Target, a HicB family antitoxin of a type II toxin-antitoxin system from Ligilactobacillus: MRKMTYLAVLNNSSNPDDVYTVTFPDVPGTVSEGKGIDQALKNGAEALGLMLYDMDDLPEASDIDEVREKNREAVVRLVAVDLEETCKAVREIG

Starting antibody Fv: VH: EVQLVESGGGLVQPGGSLRLSCAASGFTFSDFWMNWVRQAPGKGLEWVGEIRNKWNSYTTHYAESVKGRFTISRDDSKNSLYLQMNSLKTEDTAVYYCARQRVVIYLGTFISRGFDPWGQGTTVTVSS VL: DIVMTQTPLSLSVTPGQPASISCKSSQSLQNRYSRTLLNWVLQKPGQSPQRLIYELSRRSSGVPDRFSGSGSGTDFTLKISRVEAEDVGVYYCMQTLELPTFGQGTKLEIK

In silico complex, binder last:
Amino acid sequence: MRKMTYLAVLNNSSNPDDVYTVTFPDVPGTVSEGKGIDQALKNGAEALGLMLYDMDDLPEASDIDEVREKNREAVVRLVAVDLEETCKAVREIG
Amino acid sequence: EVQLVESGGGLVQPGGSLRLSCAASGFTFSDFWMNWVRQAPGKGLEWVGEIRNKWNSYTTHYAESVKGRFTISRDDSKNSLYLQMNSLKTEDTAVYYCARQRVVIYLGTFISRGFDPWGQGTTVTVSS
Amino acid sequence: DIVMTQTPLSLSVTPGQPASISCKSSQSLQNRYSRTLLNWVLQKPGQSPQRLIYELSRRSSGVPDRFSGSGSGTDFTLKISRVEAEDVGVYYCMQTLELPTFGQGTKLEIK
Repeated sequence: MRKMTYLAVLNNSSNPDDVYTVTFPDVPGTVSEGKGIDQALKNGAEALGLMLYDMDDLPEASDIDEVREKNREAVVRLVAVDLEETCKAVREIG
Repeated sequence: EVQLVESGGGLVQPGGSLRLSCAASGFTFSDFWMNWVRQAPGKGLEWVGEIRNKWNSYTTHYAESVKGRFTISRDDSKNSLYLQMNSLKTEDTAVYYCARQRVVIYLGTFISRGFDPWGQGTTVTVSS
Repeated sequence: DIVMTQTPLSLSVTPGQPASISCKSSQSLQNRYSRTLLNWVLQKPGQSPQRLIYELSRRSSGVPDRFSGSGSGTDFTLKISRVEAEDVGVYYCMQTLELPTFGQGTKLEIK
């Protein structure tokens, strides 16, 4: 059972309306977006799970206060993923 | 041993027709998406089209350059992929490869892992 | 269609030296889940193409670790840390985010 928590940074300063771009400082290359914070976090969690599910060594999570200081104009939230559930959702052909 | 072997190439006149075959072995053919890719003499690779598996309704897609002239089909009981080429033009002259596509499906999204393996190719020459 | 542009189109390298091949796409190759659907294909002289790298940086089975893929968004690089004689051939980038398209190819030769 592999349950992991990482910090998400949500930013909408360059986006139309209520669209947030979601990034993960500790998981570079994981980017998502959504309309509203709740949808952005859901989309972010799905992308995070897919990025991590087949990694042997998982990235170390940063401290929340450190991430908030570096991203003062963004929304910072904890995102939990269950990598065992992600593995069940992934179907490989070949 | 996973293998793909193309056949059916040859010399044909402009406006003619030709049918290529690709025989598959060493894997569960019916599970995979399959592709045709061609290479004109001295040129690069050009994707021709795909056919998806049974669970994706055998959906086909084609490069614009061949749409309406070429038809991809498969027979899963014979582990065979086909390319029917009609209204052939001189620019269709090429080596034709079949290739198996590997796909991951996640939450309704298809994620391609490229083409592996490729066949050895069969040569089509369209000339007067 | 997504246009793939490779540079250089030809490369001559002394054995043991590094090589680098650039590929640029006309649009991002990232899907909604941050996976980058960029592949590298090698065609050795007189042979059919073979998959080298898929999903940006994942090596196919049997591909030596001196081959590495990297990049982001629309700019991608294939690196060979130390070129060997067996590496000669034509390298193609290929996107599979949408209907597949190839770069023009980069011919690698040994000096």

The site spans a target helix carrying E46, A47 and L50, the adjoining Y53 and D54, a patch at G29 to V31, and the C-terminal stretch from T86 to G94. The heavy-chain CDR-H3 loop pairs backbone to backbone with that tail and reaches onto the helix. The light-chain CDR-L1 loop meets the helix and the patch.

The structures and binding effects described here all come from computation, and none is an experimental measurement. Residues are numbered sequentially along each chain, without an antibody numbering scheme. Each mutant is compared with the parent sequence, meaning the best design up to that point.

## Mutant 1

What does light-chain S34A do to binding?

Prediction: It weakens binding and is not kept. The serine hydrogen-bonds to the backbone of target G29 and V31 and rests against T30. Alanine lacks the hydroxyl for those bonds, a likely cause, although the mutant's binding geometry is uncertain.

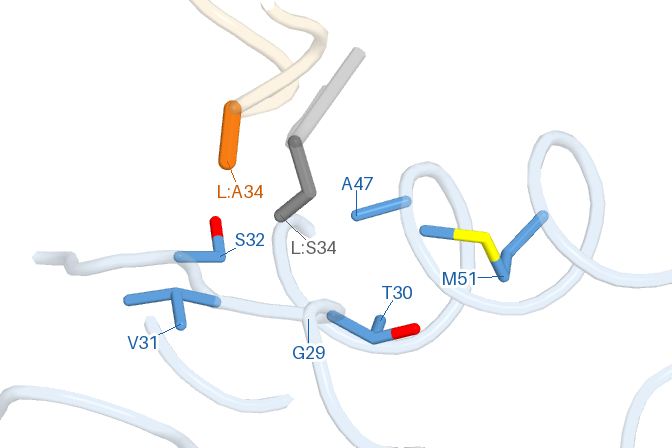
Light-chain S34A near target G29, T30 and V31, with the old side chain gray, the new one orange and target residues blue. In every panel, a dashed line is a polar contact in that particular model; the text goes by what most predictions agree on, which may be fewer bonds.

## Mutant 2

How do heavy-chain V104L and L107G fare together?

Prediction: The pair is expected to give a weaker binder, so the parent sequence stands. In the parent, heavy-chain V104 lies against target E92, and heavy-chain L107 against target E46. The mutant has no reliable structure, and this comparison alone cannot separate the two mutations.

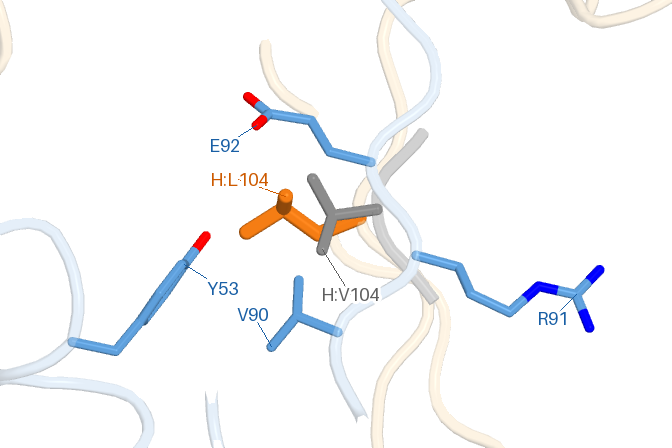
Heavy-chain V104L beside target V90, R91 and E92.

## Mutant 3

What happens with heavy-chain L107G alone?

Prediction: Binding is essentially unchanged, and leucine stays. Glycine has no side chain to lay against target E46, so that contact seems to matter little, though the new geometry is unresolved. This points to heavy-chain V104L as the likelier liability in the previous pair.

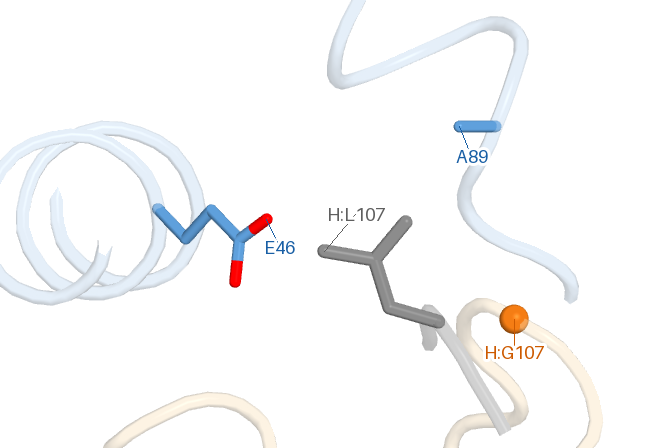
Heavy-chain L107G with target E46 and A89.

## Mutant 4

What is the effect of heavy-chain L107W with light-chain R35Y?

Prediction: The combination weakens binding and is set aside. Light-chain R35 touches target L50 and hydrogen-bonds to its backbone, which a rigid tyrosine may be unable to copy. Tryptophan also adds bulk near target E46. Either could be responsible, and the mutant cannot be placed with confidence.

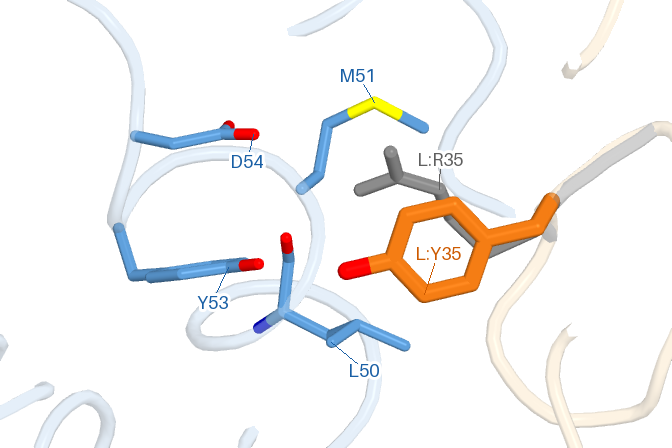
Light-chain R35Y, overlaid on the parent's pose, near target L50, Y53 and D54.

## Mutant 5

How does binding respond to heavy-chain F32M plus I105V?

Prediction: This mutant is expected to be a stronger binder and becomes the parent sequence. Methionine covers target I93 and G94 as phenylalanine did. Valine keeps the backbone hydrogen bond to target R91 and the contact with I93, but no longer packs against R91. Elsewhere, light-chain S34 trades its bond to target G29 for packing against V31.

Slimmer hydrophobic side chains may fit the tail more comfortably, but neither mutation can be credited separately.

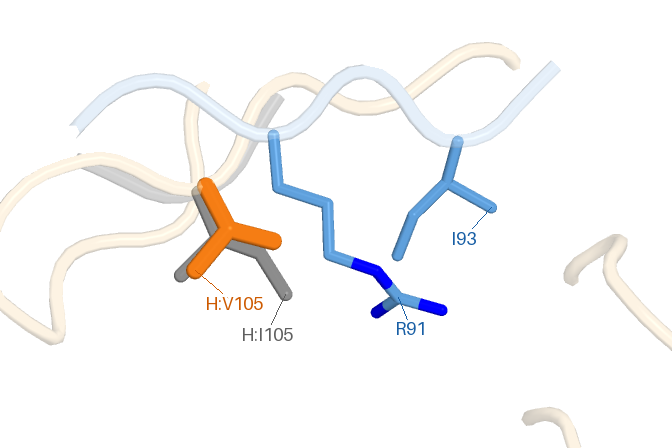
Heavy-chain I105V alongside target R91 and I93.

## Mutant 6

What follows from heavy-chain N53S?

Prediction: Binding weakens, and asparagine is retained. This CDR-H2 residue only grazes target I93, and the mutant yields no dependable structure, so the contacts do not explain the loss.

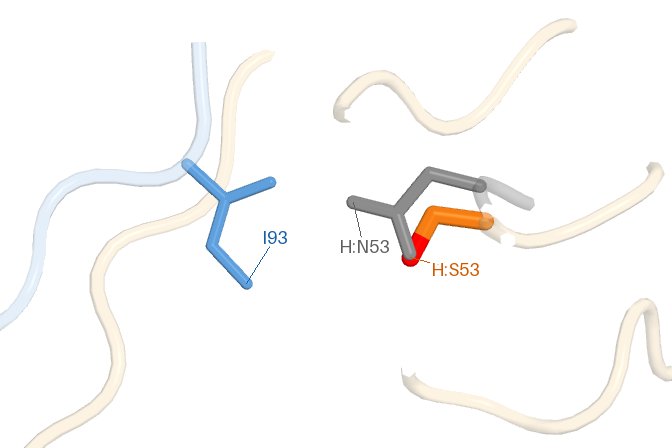
Heavy-chain N53S near target I93.

## Mutant 7

How does light-chain S34R compare with the parent sequence?

Prediction: It is expected to be a far weaker binder and is dropped. Serine sits close against target T30 and V31, bonding to the V31 backbone. Arginine is probably too large for that space, although where it would settle is unclear.

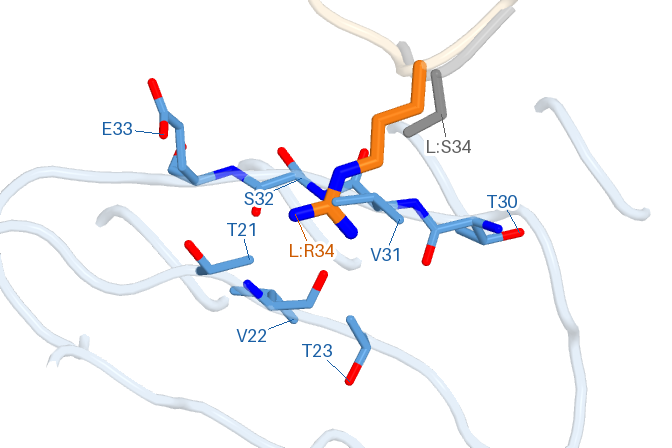
Light-chain S34R, overlaid on the parent's pose, among target T21 to T23 and T30 to E33.

## Mutant 8

What does heavy-chain R102H change?

Prediction: The mutation weakens binding, so arginine stays. Arginine lies against the target's last residue, G94, and hydrogen-bonds to its backbone. Histidine makes neither contact and only brushes target E92 and I93, suggesting that its ring fits the end of the tail poorly.

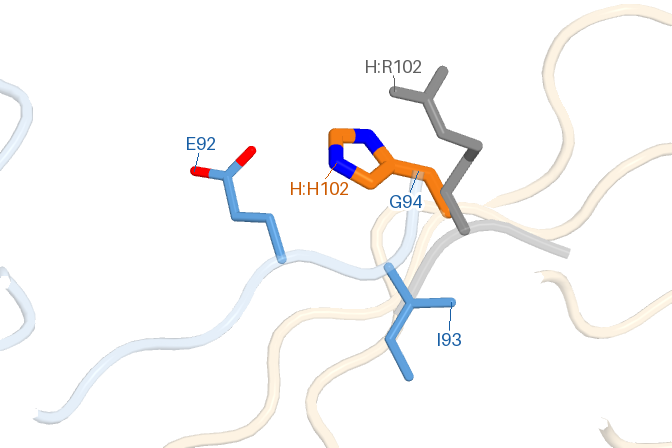
Heavy-chain R102H beside target E92, I93 and G94.

## Mutant 9

What about heavy-chain R102K?

Prediction: Binding stays about level, and the parent sequence is unchanged. Lysine preserves the positive charge and the packing against target G94 but lacks the hydrogen bond, which therefore appears dispensable.

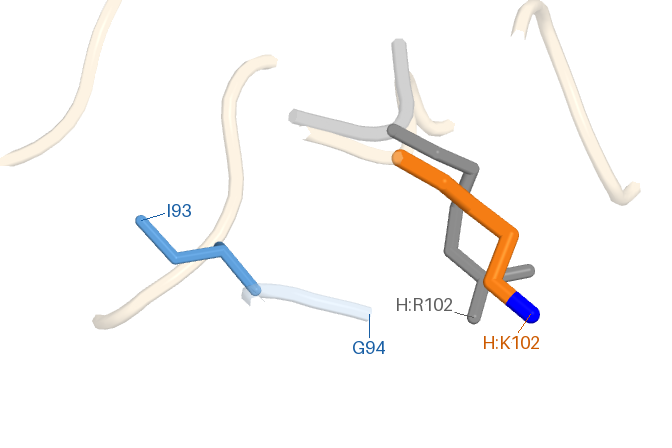
Heavy-chain R102K with target I93 and G94.

## Mutant 10

What do heavy-chain N53W and R113K do in combination?

Prediction: They weaken binding sharply, and neither is kept. Heavy-chain R113 forms salt bridges with target D54 and E92, and lysine's single amino group may span two acids less well than arginine's broad tip. Tryptophan could also crowd target I93. With two mutations and no trustworthy structure, the cause remains open.

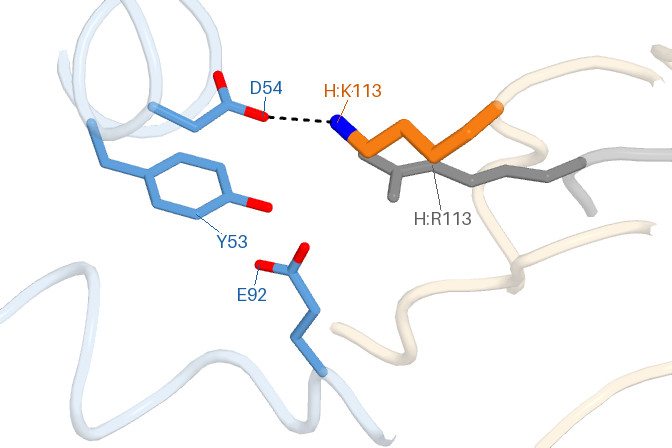
Heavy-chain R113K near target Y53, D54 and E92.

## Mutant 11

How does heavy-chain R102T fare?

Prediction: It makes no appreciable difference to binding and is not adopted. Threonine is short and neutral, yet still rests against target G94. In this parent, then, neither charge nor length seems essential. Both tolerated replacements keep the contact that histidine loses.

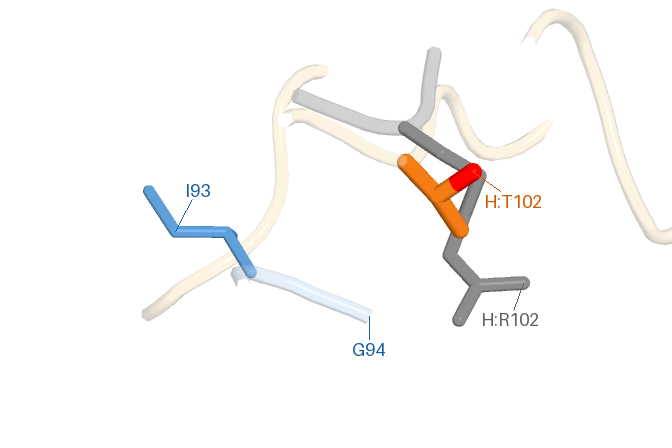
Heavy-chain R102T next to target I93 and G94.

## Mutant 12

What is the effect of light-chain R35K?

Prediction: It strengthens binding greatly and enters the parent sequence. Like arginine, lysine touches target L50 and hydrogen-bonds to its backbone, so the visible changes lie elsewhere. Light-chain Q30 gains a hydrogen bond to the backbone of target G29, and heavy-chain D31 meets target G94. Heavy-chain R102 exchanges its packing against target G94 for a salt bridge with E92, while light-chain S34 stops packing against target V31.

Lysine's smaller tip may let the whole antibody settle differently, with effects across both chains.

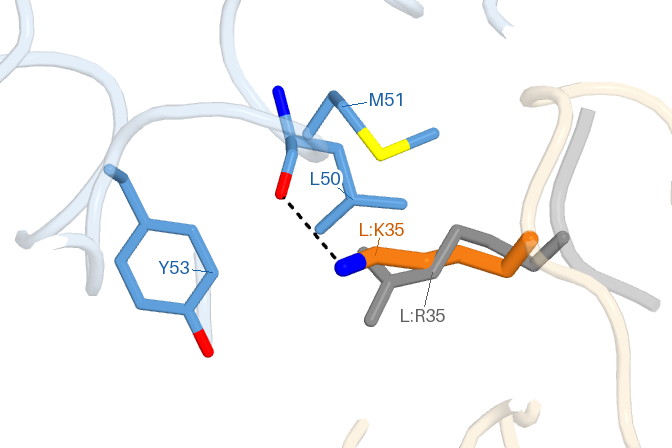
Light-chain R35K beside target L50, M51 and Y53.

## Mutant 13

What happens when heavy-chain Y106S accompanies light-chain S34F?

Prediction: A much weaker binder is expected, and the parent sequence stands. Heavy-chain Y106 nestles among target E46, L50, T86, A89 and V90, a space serine could hardly fill. Phenylalanine, meanwhile, puts a bulky ring where a hydroxyl bonds to target V31. Both are plausible causes, and no reliable structure distinguishes them.

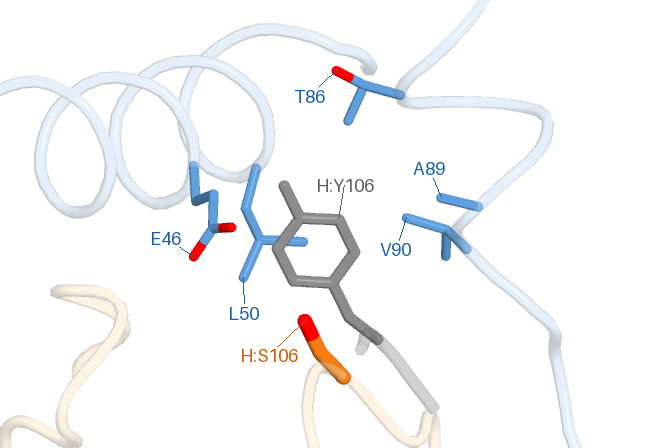
Heavy-chain Y106S, overlaid on the parent's pose, with target E46, L50, T86, A89 and V90.

## Mutant 14

How does binding respond to light-chain S34T?

Prediction: Binding weakens greatly, so serine remains. Threonine keeps the bond to the backbone of target V31, adds one to G29, and shifts its packing from T30 to V31. Heavy-chain R102 returns to target G94, losing its salt bridge with E92. Also gone are the light-chain Q30 bond to target G29 and the heavy-chain D31 contact with target G94.

One extra methyl group may be enough to shift the interface. A hydroxyl alone does not appear to suffice here.

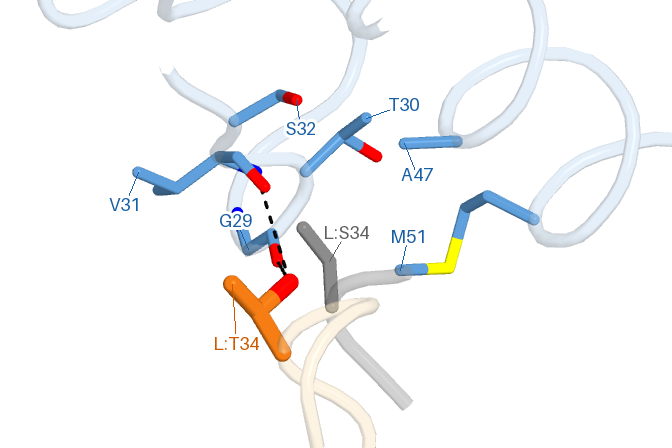
Light-chain S34T near target G29, T30 and V31.

## Mutant 15

What does light-chain Q30L do?

Prediction: This mutation weakens binding and is left behind. Glutamine's amide hydrogen-bonds to the backbone of target G29, whereas leucine finds no lasting contact. Heavy-chain D31 also loses target G94, and heavy-chain R102 its salt bridge to target E92. The exposed backbone probably prefers a polar partner.

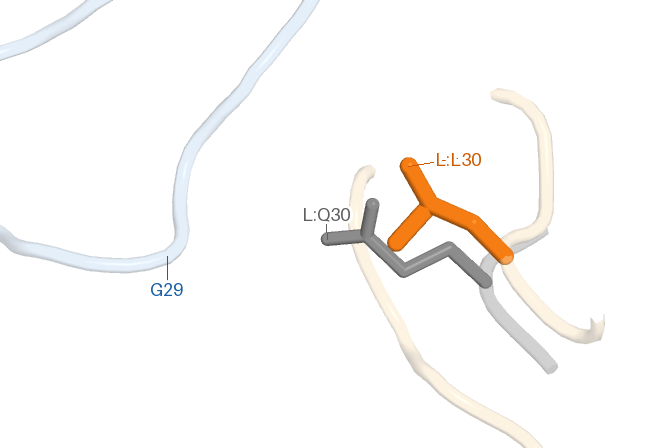
Light-chain Q30L with target G29.

## Mutant 16

How does heavy-chain Y106F compare with the parent sequence?

Prediction: It is expected to be a weaker binder, and tyrosine stays. Phenylalanine keeps the packing against target E46, L50, T86, A89 and V90 but cannot hydrogen-bond to the E46 backbone. That suggests the hydroxyl matters, although the heavy-chain D31 contact and R102 salt bridge also disappear.

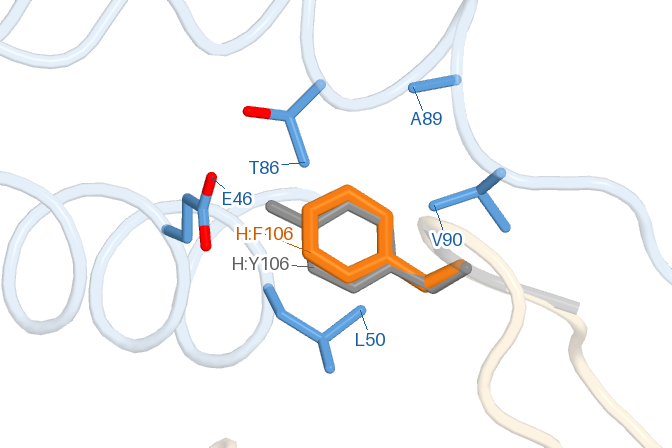
Heavy-chain Y106F among target E46, L50, T86, A89 and V90.

## Mutant 17

What about heavy-chain Y106M?

Prediction: Methionine weakens binding severely and is not kept. It is hydrophobic, but offers neither the flat ring nor the hydroxyl that reaches target E46. Its placement is uncertain, yet the larger loss than with phenylalanine suggests that the ring contributes in its own right.

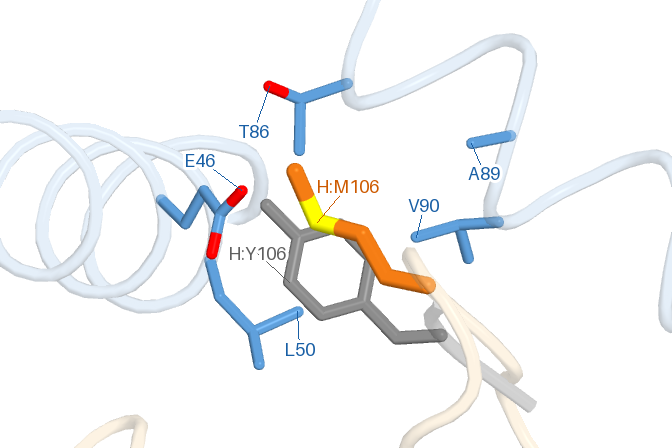
Heavy-chain Y106M with target E46, L50, T86, A89 and V90.

## Mutant 18

What follows from heavy-chain V104I?

Prediction: The mutation strengthens binding and is carried forward. Isoleucine lies against target V90 and E92, just as valine does, so no new partner explains the gain. It may fill the space more fully while keeping valine's branch next to the backbone, which suits an extended chain. Leucine branches farther out, possibly explaining the weaker prediction for mutant 2.

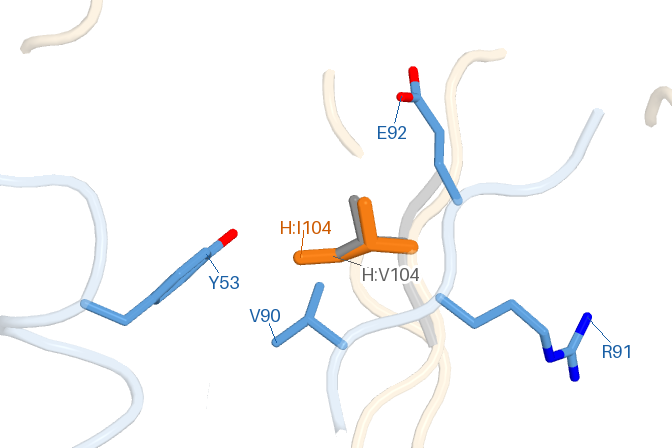
Heavy-chain V104I beside target V90, R91 and E92.

## The best design

Mutant 18 ranks highest and is expected to be a far stronger binder than the starting Fv. It carries heavy-chain F32M, V104I and I105V, together with light-chain R35K.

Its sequence: VH: EVQLVESGGGLVQPGGSLRLSCAASGFTFSDMWMNWVRQAPGKGLEWVGEIRNKWNSYTTHYAESVKGRFTISRDDSKNSLYLQMNSLKTEDTAVYYCARQRVIVYLGTFISRGFDPWGQGTTVTVSS VL: DIVMTQTPLSLSVTPGQPASISCKSSQSLQNRYSKTLLNWVLQKPGQSPQRLIYELSRRSSGVPDRFSGSGSGTDFTLKISRVEAEDVGVYYCMQTLELPTFGQGTKLEIK

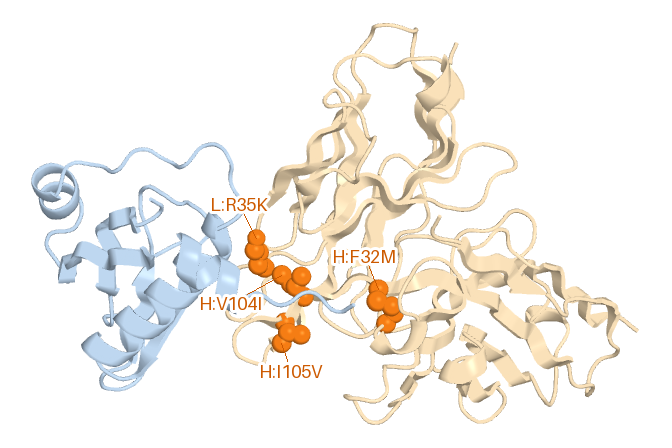
The whole final complex, with the target pale blue, the binder pale orange and side chains that differ from the start as orange spheres.

## What this target wants

Along the target's tail, the predictions favor an extended, hydrophobic CDR-H3. Heavy-chain V103 and V105 pair with the backbone of target I93 and R91, and isoleucine is preferred between them. Heavy-chain M32 covers the tail's end, though its predicted benefit is seen only together with V105. Heavy-chain 106 calls for tyrosine, with both its ring and its hydroxyl, to bridge the helix and the C-terminal stretch.

On the light chain, the predictions favor closely sized hydrogen-bond donors facing the target backbone: Q30 for target G29, S34 for target V31, and K35 for target L50. Light-chain Y33 and heavy-chain I111 also cover target L50, while heavy-chain R113 and light-chain R58 pair with target D54, although none of these is varied alone.

Heavy-chain 102 tolerates lysine or threonine, and heavy-chain 107 glycine, in the parents where they are tried. The predictions argue against replacing light-chain S34, even with threonine, making light-chain 30 hydrophobic, or trimming heavy-chain Y106. They also disfavor heavy-chain R102H, N53S and probably V104L.